An isoleucine near the start of a helix, flanked closely by a glutamate and an aspartate, marks this site on an acyl carrier protein from Pseudomonadota. The binder is a 125-residue nanobody. All structures are computed, and every effect on binding comes from a calculation rather than an experiment.

Target sequence: MNSASDRYLQQLSALLKDFTQDWDSATDEPITRETRLFADLSFESIDIIQLIVAIQEEVVKRNVPFDSLLMKEGRYVDDLSVGQIADHLAAQAG

Starting nanobody: DVQLVESGGGLVQPGGSLRLSCAASGRPFSEIIFGWFRQAPGKAREFVVAISEDGKTRDAVSLEGRFTISRDNAKNTVYLQINSLRPEDTAVYYCASWYIYRDPSTGEPSPALYWGQGTLVTVSS

Folding the sequences together gives this model.
């Protein structure tokens, strides 16, 4: 169990609720580790630039490399779960 | 590498309008997602508006539609139209780009976020 990842999950959940609160697809369903950006939160590629910047400015307050999160084996991932993002941020913190 | 150069900032009166420009170079412009962000003194940088490769836009709802992004692929330039300016709009405005770089030797994509240097908008009577 990675407690740093759990703390980031809580911060990301709050950020994502605020991020999507005015979207037509917004719901009251809780955000969990398994919640997916595109499939469950209706993200589009245009929303990725806003999210990356929000994480860097509000959650970690530093630049974070997102290439390894968004790319696996030379391909852009089809989707990301909130848990994958939390784990990535925890790994950067060490 | 993407280079971004903002221009068009300055001093404007409340209720006025201003158009910012962001000249982009270094990568195929038509493949890039662009966004405008701003940072007021003592605050975190915040999202204003973004535009996709095909011209779809997304704006921050709190800004009440006063900020409109557009792109001119022929001039490799992104614009931000700011209307009904208020003193709280005073900030350094940054152009940002999101681009998936493809390594020509391996063909592997690598996403990258680039920032311009910023242009100051001051709204004061």
């Amino acid at each position: 169990m990675n407690s740093a990842s759990d703390r980031y999950l809580q911060q990301l959940s709050a950020l994502l609720k605020d991020f999507t609160q005015d979207w037509d697809s917004a719901t009251d369903e809780p955000i969990t580790r398994e919640t997916r950006l595109f499939a469950d939160l209706s993200f589009e590629s245009i929303d990725i630039i806003q999210l990356i910047v929000a994480i860097q400015e509000e959650v970690v307050k530093r630049n974070v490399p997102f290439d390894s999160l968004l790319m696996k084996e030379g391909r852009y991932v089809d989707d990301l779960s909130v848990g994958q993002i939390a784990d990535h941020l925890a790994a950067q913190a060490g | 590498d993407v280079q971004l150069v903002e221009s068009g900032g300055g001093l404007v009166q409340p209720g006025g309008s201003l158009r910012l420009s962001c000249a982009a170079s270094g990568r195929p412009f038509s493949e890039i997602i662009f966004g405008w962000f701003r940072q007021a003194p003592g605050k975190a940088r915040e999202f204003v508006v973004a535009i996709s490769e095909d011209g779809k836009t997304r704006d921050a709802v709190s800004l009440e539609g006063r900020f409109t992004i557009s792109r001119d692929n022929a001039k490799n330039t992104v614009y931000l139209q700011i209307n009904s300016l208020r003193p709280e709009d005073t900030a350094v405005y940054y152009c940002a780009s999101w681009y998936i770089y493809r390594d020509p030797s391996t063909g592997e994509p690598s996403p990258a976020l680039y920032w311009g240097q910023g242009t100051l908008v001051t709204v004061s009577s």

Numbering is sequential along each chain, not by an antibody scheme. The isoleucine is target Ile46, between Glu44 and Asp47. Every mutation is in the nanobody, and each mutant is built on and compared with the current lead, initially the starting design.

## Mutant 1: CDR2 and CDR3

Ser52 to Tyr, Arg58 to His and Ser110 to Arg together rank worse. No reliable binding mode emerges. Ser52 and Arg58 originally rest against target Ile46, while Ser110 only grazes target Asp67. Arg58 also forms salt bridges with target Glu44 and Asp47, which a shorter, mostly neutral histidine probably cannot sustain.

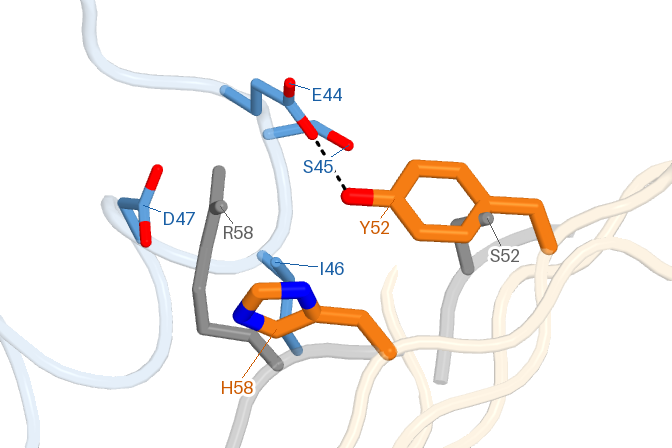
Arg58 to His and Ser52 to Tyr near target Glu44, Ile46 and Asp47, with old side chains gray, new ones orange and target residues blue. Dashes in these pictures mark polar contacts in a single prediction; the discussion ignores those that don't recur across predictions.

## Mutant 2: position 52

Ser52 to Thr alone is expected to reduce affinity. The complex becomes uncertain, although only a methyl group is added. Branching close to the backbone may fit poorly beside target Ile46.

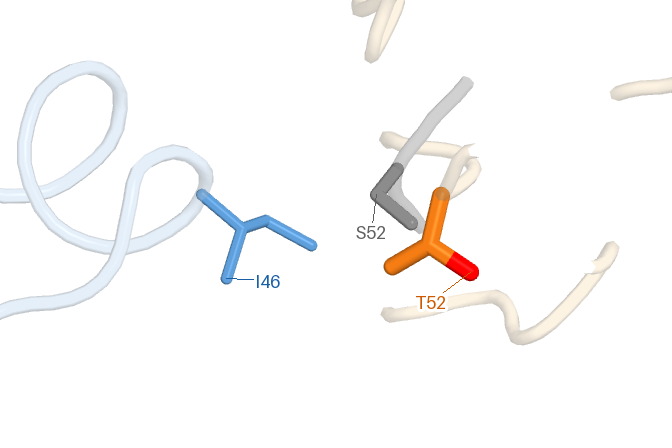
Ser52 to Thr beside target Ile46.

## Mutant 3: the end of CDR3

Combining Pro109 to Leu, Pro111 to Met and Leu113 to Met ranks worse. The prolines lie against the target's Asp67, Leu70, Met71 and Gly74, and Leu113 covers its Ile49 and Val53. The replacements are hydrophobic but more flexible, which may explain why no clear placement is found.

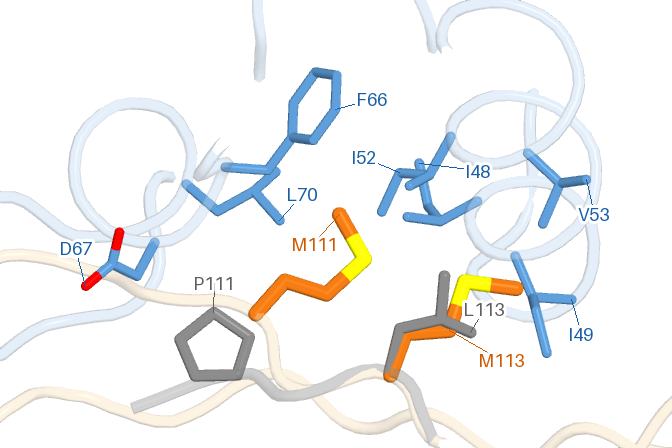
Leu113 to Met and Pro111 to Met, overlaid on the earlier pose near target Ile49, Val53, Asp67 and Leu70.

## Mutant 4: position 33

Ile33 to Val leaves predicted affinity about the same. Both side chains touch target Ile46, so the extra carbon seems dispensable. The current lead keeps Ile33.

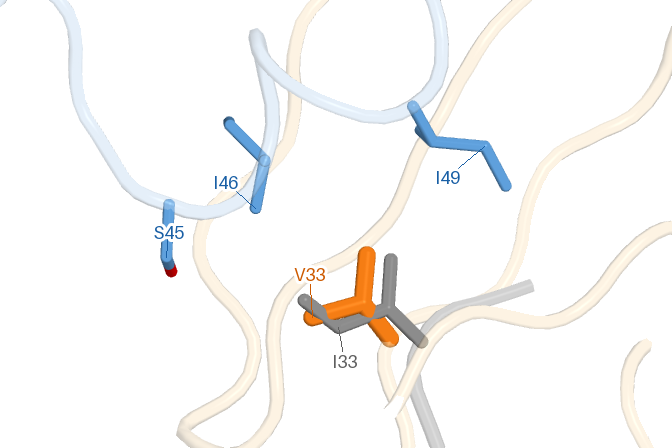
Ile33 to Val near target Ser45, Ile46 and Ile49.

## Mutant 5: all three loops

With Gly35 to Arg, Glu53 to His and Glu108 to Val, the design ranks worse. Neither glutamate has a stable target contact, but Gly35 lies just within reach of target Ile49. A long, charged arginine could crowd that hydrophobic surface, though the mutant's pose is too uncertain to tell.

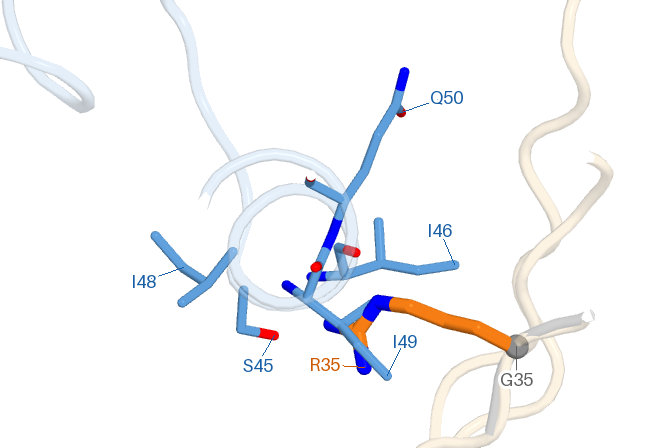
Gly35 to Arg, overlaid on the earlier pose near target Ile46, Ile49 and Gln50.

## Mutant 6: positions 33 and 56

Ile33 to Asn with Lys56 to Asp is expected to reduce affinity. No dependable pose results. Either mutation could be responsible: one puts a polar amide against target Ile46, and the other replaces a salt bridge to target Glu44 with a like charge.

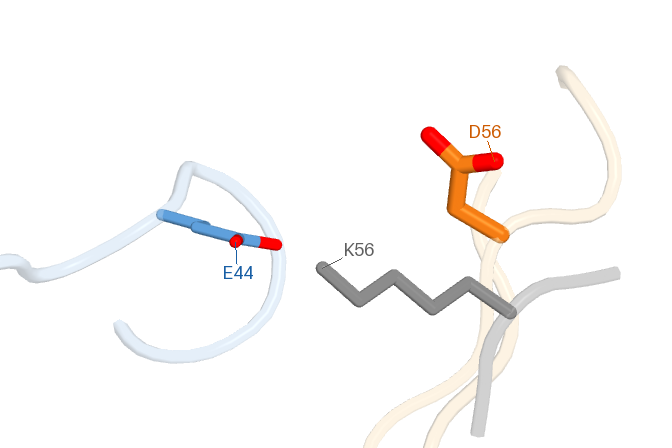
Lys56 to Asp beside target Glu44.

## Mutant 7: position 98

Trp98 to Phe is expected to enhance affinity greatly, and becomes the current lead. Both rings contact the target's Ile48, Ile49, Ile52 and Leu70. Nanobody Ile33 now reaches target Ile49, and Ile100 gains contact with target Leu70 and a backbone hydrogen bond to target Tyr76, while Pro111 leaves target Asp67. The smaller ring plausibly lets the neighboring loops settle more closely.

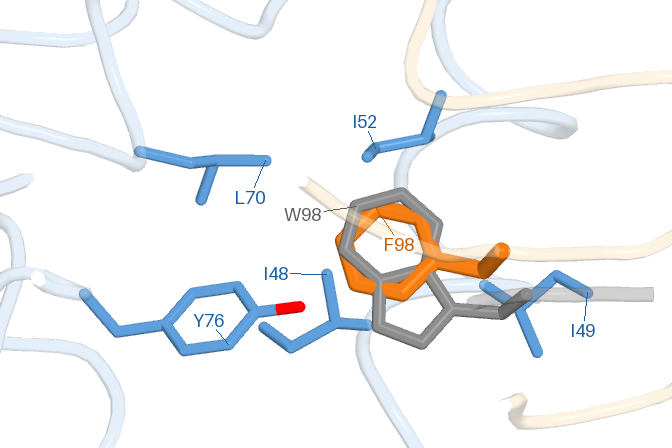
Trp98 to Phe among target Ile48, Ile49, Ile52, Leu70 and Tyr76.

## Mutant 8: positions 50, 97 and 100

Ala50 to Leu, Ser97 to Thr and Ile100 to Asn rank far worse. The model cannot place this mutant confidently. Ala50 sits against target Ile46 and Ser97 skims target Ile49, so added bulk may crowd them. Asparagine also seems ill suited to the target's Leu70, Met71 and Tyr76, which Ile100 covers.

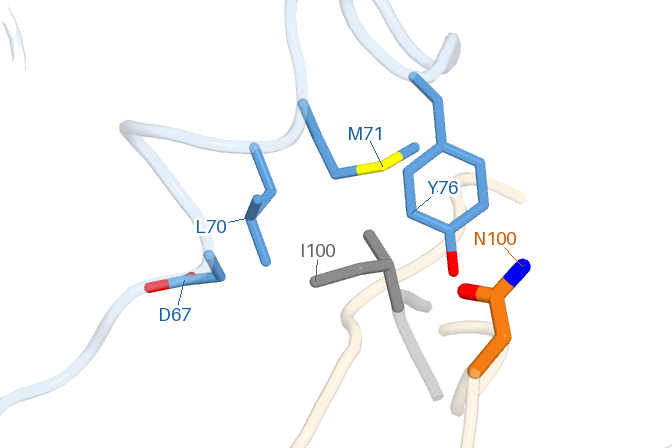
Ile100 to Asn near target Leu70, Met71 and Tyr76.

## Mutant 9: positions 99 and 113

Pairing Tyr99 to Asp with Leu113 to Asn is expected to reduce affinity sharply. The binding mode is unresolved. Tyr99 only brushes target Tyr76, whereas Leu113 covers target Ile49 and Val53, making the loss of its nonpolar side chain the likelier cause.

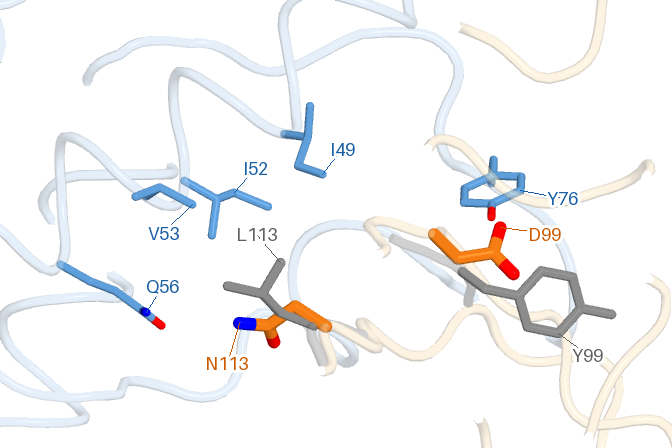
Leu113 to Asn and Tyr99 to Asp, overlaid on the earlier pose near target Ile49, Val53 and Tyr76.

## Mutant 10: CDR1 and CDR3

A large drop in rank follows Ile33 to Leu, Pro109 to Ser and Leu113 to Ala. In the current lead, Ile33 meets target Ser45 and Ile49, and Pro109 meets target Asp67. The mutant has no trustworthy pose, but alanine is probably too short to replace Leu113 over target Ile49 and Val53.

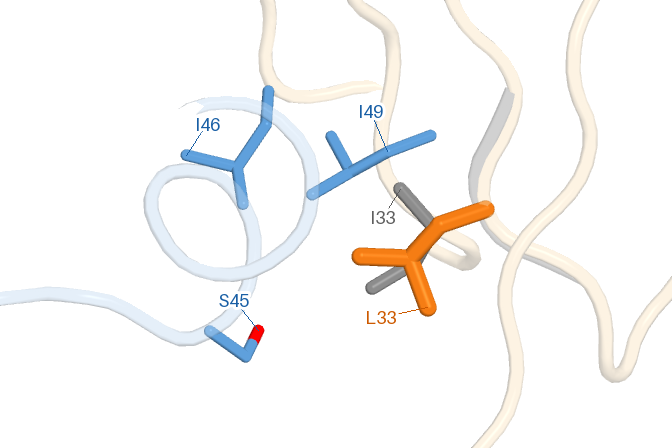
Ile33 to Leu, overlaid on the earlier pose near target Ser45, Ile46 and Ile49.

## Mutant 11: positions 53, 99 and 109

Glu53 to Trp, Tyr99 to Gly and Pro109 to Asp rank better, and all three are carried forward. Trp53 lies against target Ser45, which the glutamate only grazed. Position 99 stays marginal, and position 109 leaves target Asp67 to skim Met71.

Elsewhere, Ile33 trades target Ser45 for Ile46 and Pro111 regains target Asp67, while Ile100 loses its Leu70 contact and its hydrogen bond to Tyr76. The broad indole may help, but no mutation can be credited individually.

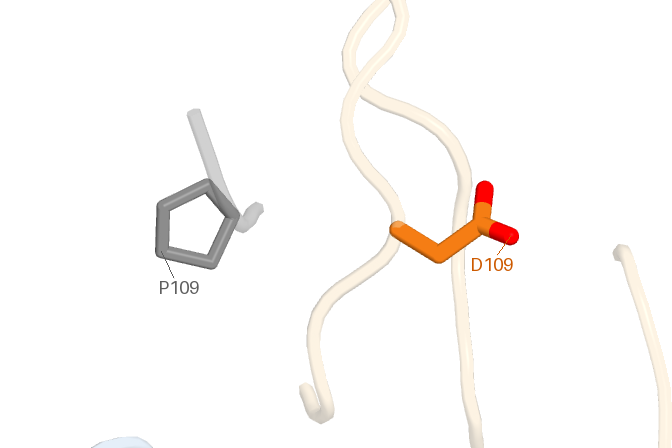
Pro109 to Asp, with the old binder overlaid on the new pose and no target residue close enough to draw.

## Mutant 12: position 58

Arg58 to Asp is expected to reduce affinity. Contact with target Ile46 survives, but the salt bridges to target Glu44 and Asp47 vanish, and the new carboxylate lies near Asp47. This single mutation argues for positive charge here.

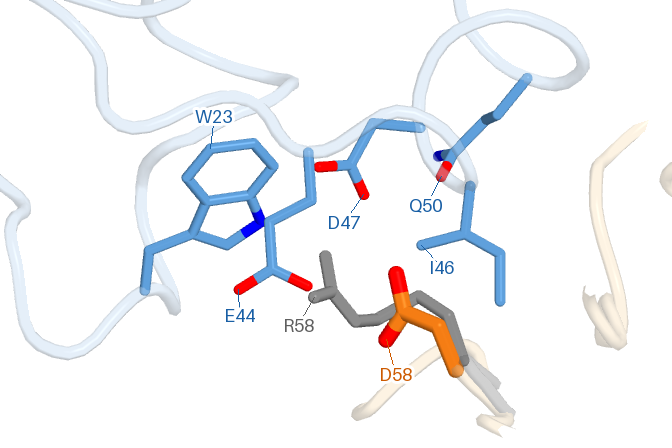
Arg58 to Asp near target Glu44, Ile46 and Asp47.

## Mutant 13: position 109

Asp109 to Arg ranks about the same, so Asp109 stays. Aspartate grazes target Met71, and arginine grazes both Met71 and Gly74. With no charged partner in contact, the sign of the charge seems to matter little.

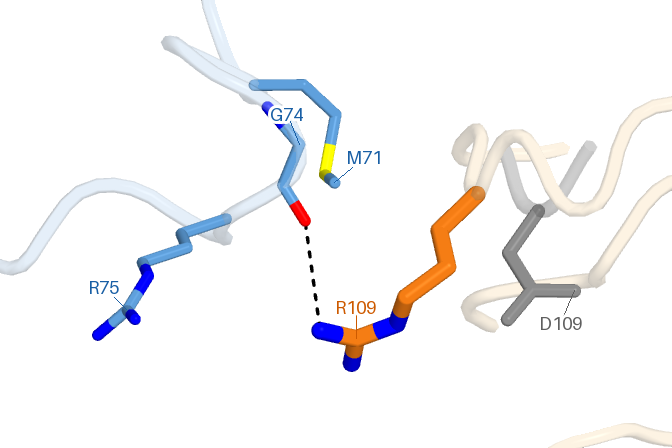
Asp109 to Arg near target Met71, Gly74 and Arg75.

## Mutant 14: position 98

Predicted affinity hardly moves with Phe98 to Leu, and the current lead keeps Phe98. Leucine preserves contact with the target's Ile48, Ile49 and Ile52 and exchanges its Leu70 for Phe66. This patch apparently needs a hydrophobic group of moderate size, aromatic or not.

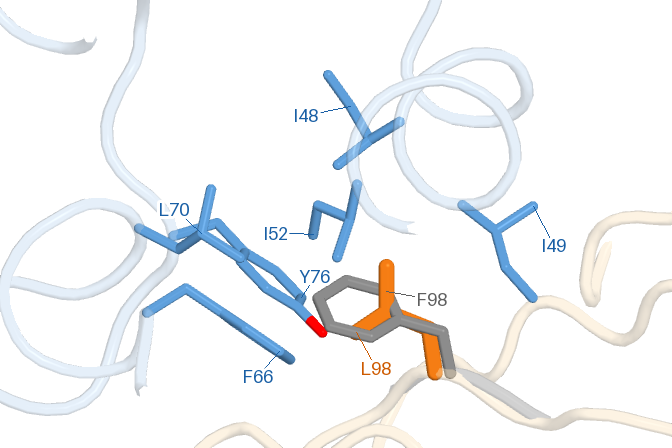
Phe98 to Leu among target Ile48, Ile49, Ile52, Phe66 and Leu70.

## Mutant 15: positions 50, 96 and 111

Ala50 to Val, Ala96 to Met and Pro111 to Phe rank far worse. All three add bulk: against target Ile46, near target Ile49, and against target Asp67, Leu70 and Met71, respectively. Crowding is plausible, but without a credible pose it cannot be located.

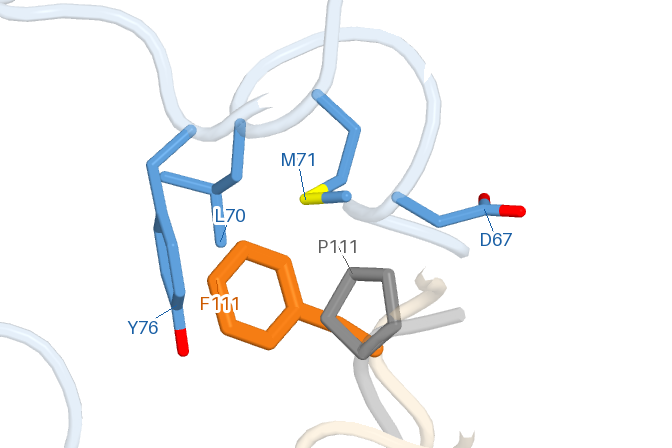
Pro111 to Phe near target Asp67, Leu70 and Met71.

## Mutant 16: positions 52 and 111

Ser52 to Asp with Pro111 to Val is expected to enhance affinity, and both enter the current lead. Val111 keeps proline's contacts with target Asp67, Leu70 and Met71 and adds a backbone hydrogen bond to Asp67, plausibly because valine has the amide hydrogen that proline lacks.

Asp52 still touches target Ile46, a contact that suggests no obvious advantage. Nanobody Glu31 gains a backbone hydrogen bond to target Tyr76, Trp53 reaches the same tyrosine, and Ile100 meets target Arg75. The two mutations' contributions cannot be separated.

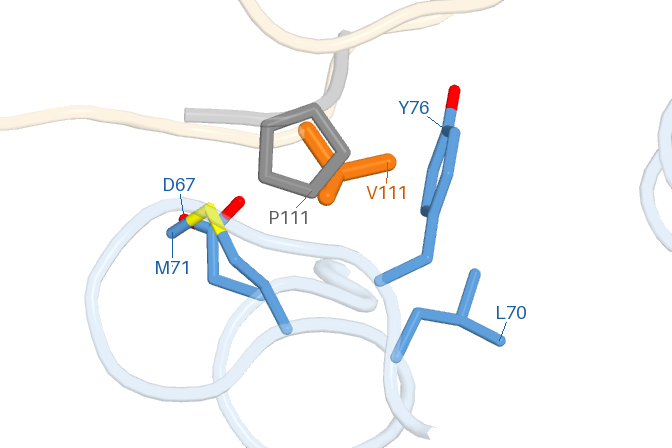
Pro111 to Val near target Asp67, Leu70 and Met71.

## Mutant 17: positions 28 and 54

Pro28 to Ser with Asp54 to Ser makes no appreciable difference to the ranking. Neither position contacts the target consistently, before or after, and neither mutation is kept.

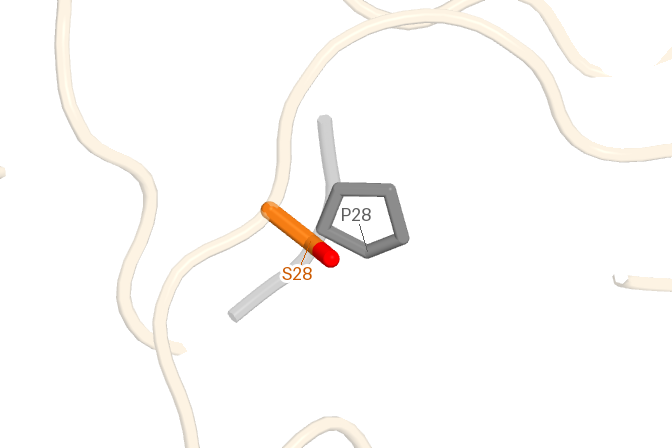
Pro28 to Ser, with no target residue close enough to draw.

## What the target favors

Mutant 16 is the best design, ranking far better than the start, with a confidently predicted interface. It carries Asp52, Trp53, Phe98, Gly99, Asp109 and Val111.

Final nanobody: DVQLVESGGGLVQPGGSLRLSCAASGRPFSEIIFGWFRQAPGKAREFVVAIDWDGKTRDAVSLEGRFTISRDNAKNTVYLQINSLRPEDTAVYYCASFGIYRDPSTGEDSVALYWGQGTLVTVSS

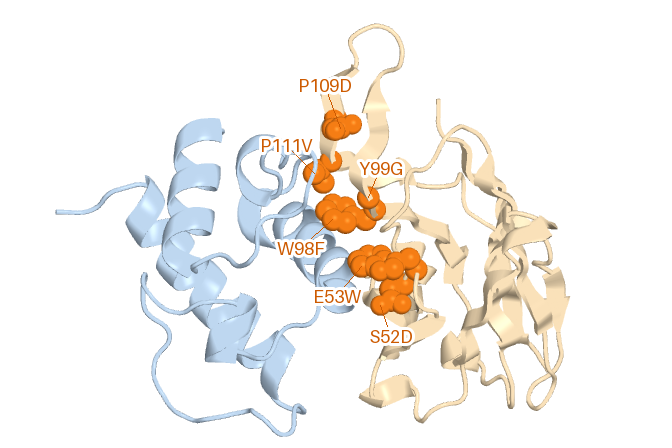
The final complex, with the target pale blue, the binder pale orange and side chains that differ from the start as orange spheres.

The predictions favor hydrophobic cover for the target's helices, with positive charge at the acidic edge. Nanobody position 98 suits phenylalanine or leucine, rather than tryptophan, against target Ile48, Ile49 and Ile52. Position 33 accepts isoleucine or valine beside target Ile46, and Arg58 and Lys56 pair with the neighboring acids. The unchanged framework residues Phe37, Arg45, Phe47 and Trp115 extend the interface over target Ile49, Gln50, Val53 and Glu57.

Combined mutations give more tentative support to Leu113 over target Ile49 and Val53, Ile100 and Trp53 around target Tyr76, and a compact Val111 whose backbone can bond to target Asp67. The predictions disfavor aspartate at 58 and threonine at 52. Less certainly, they warn against added bulk at 35, 50 and 96, a large ring at 111, and polar replacements at 33, 100 and 113.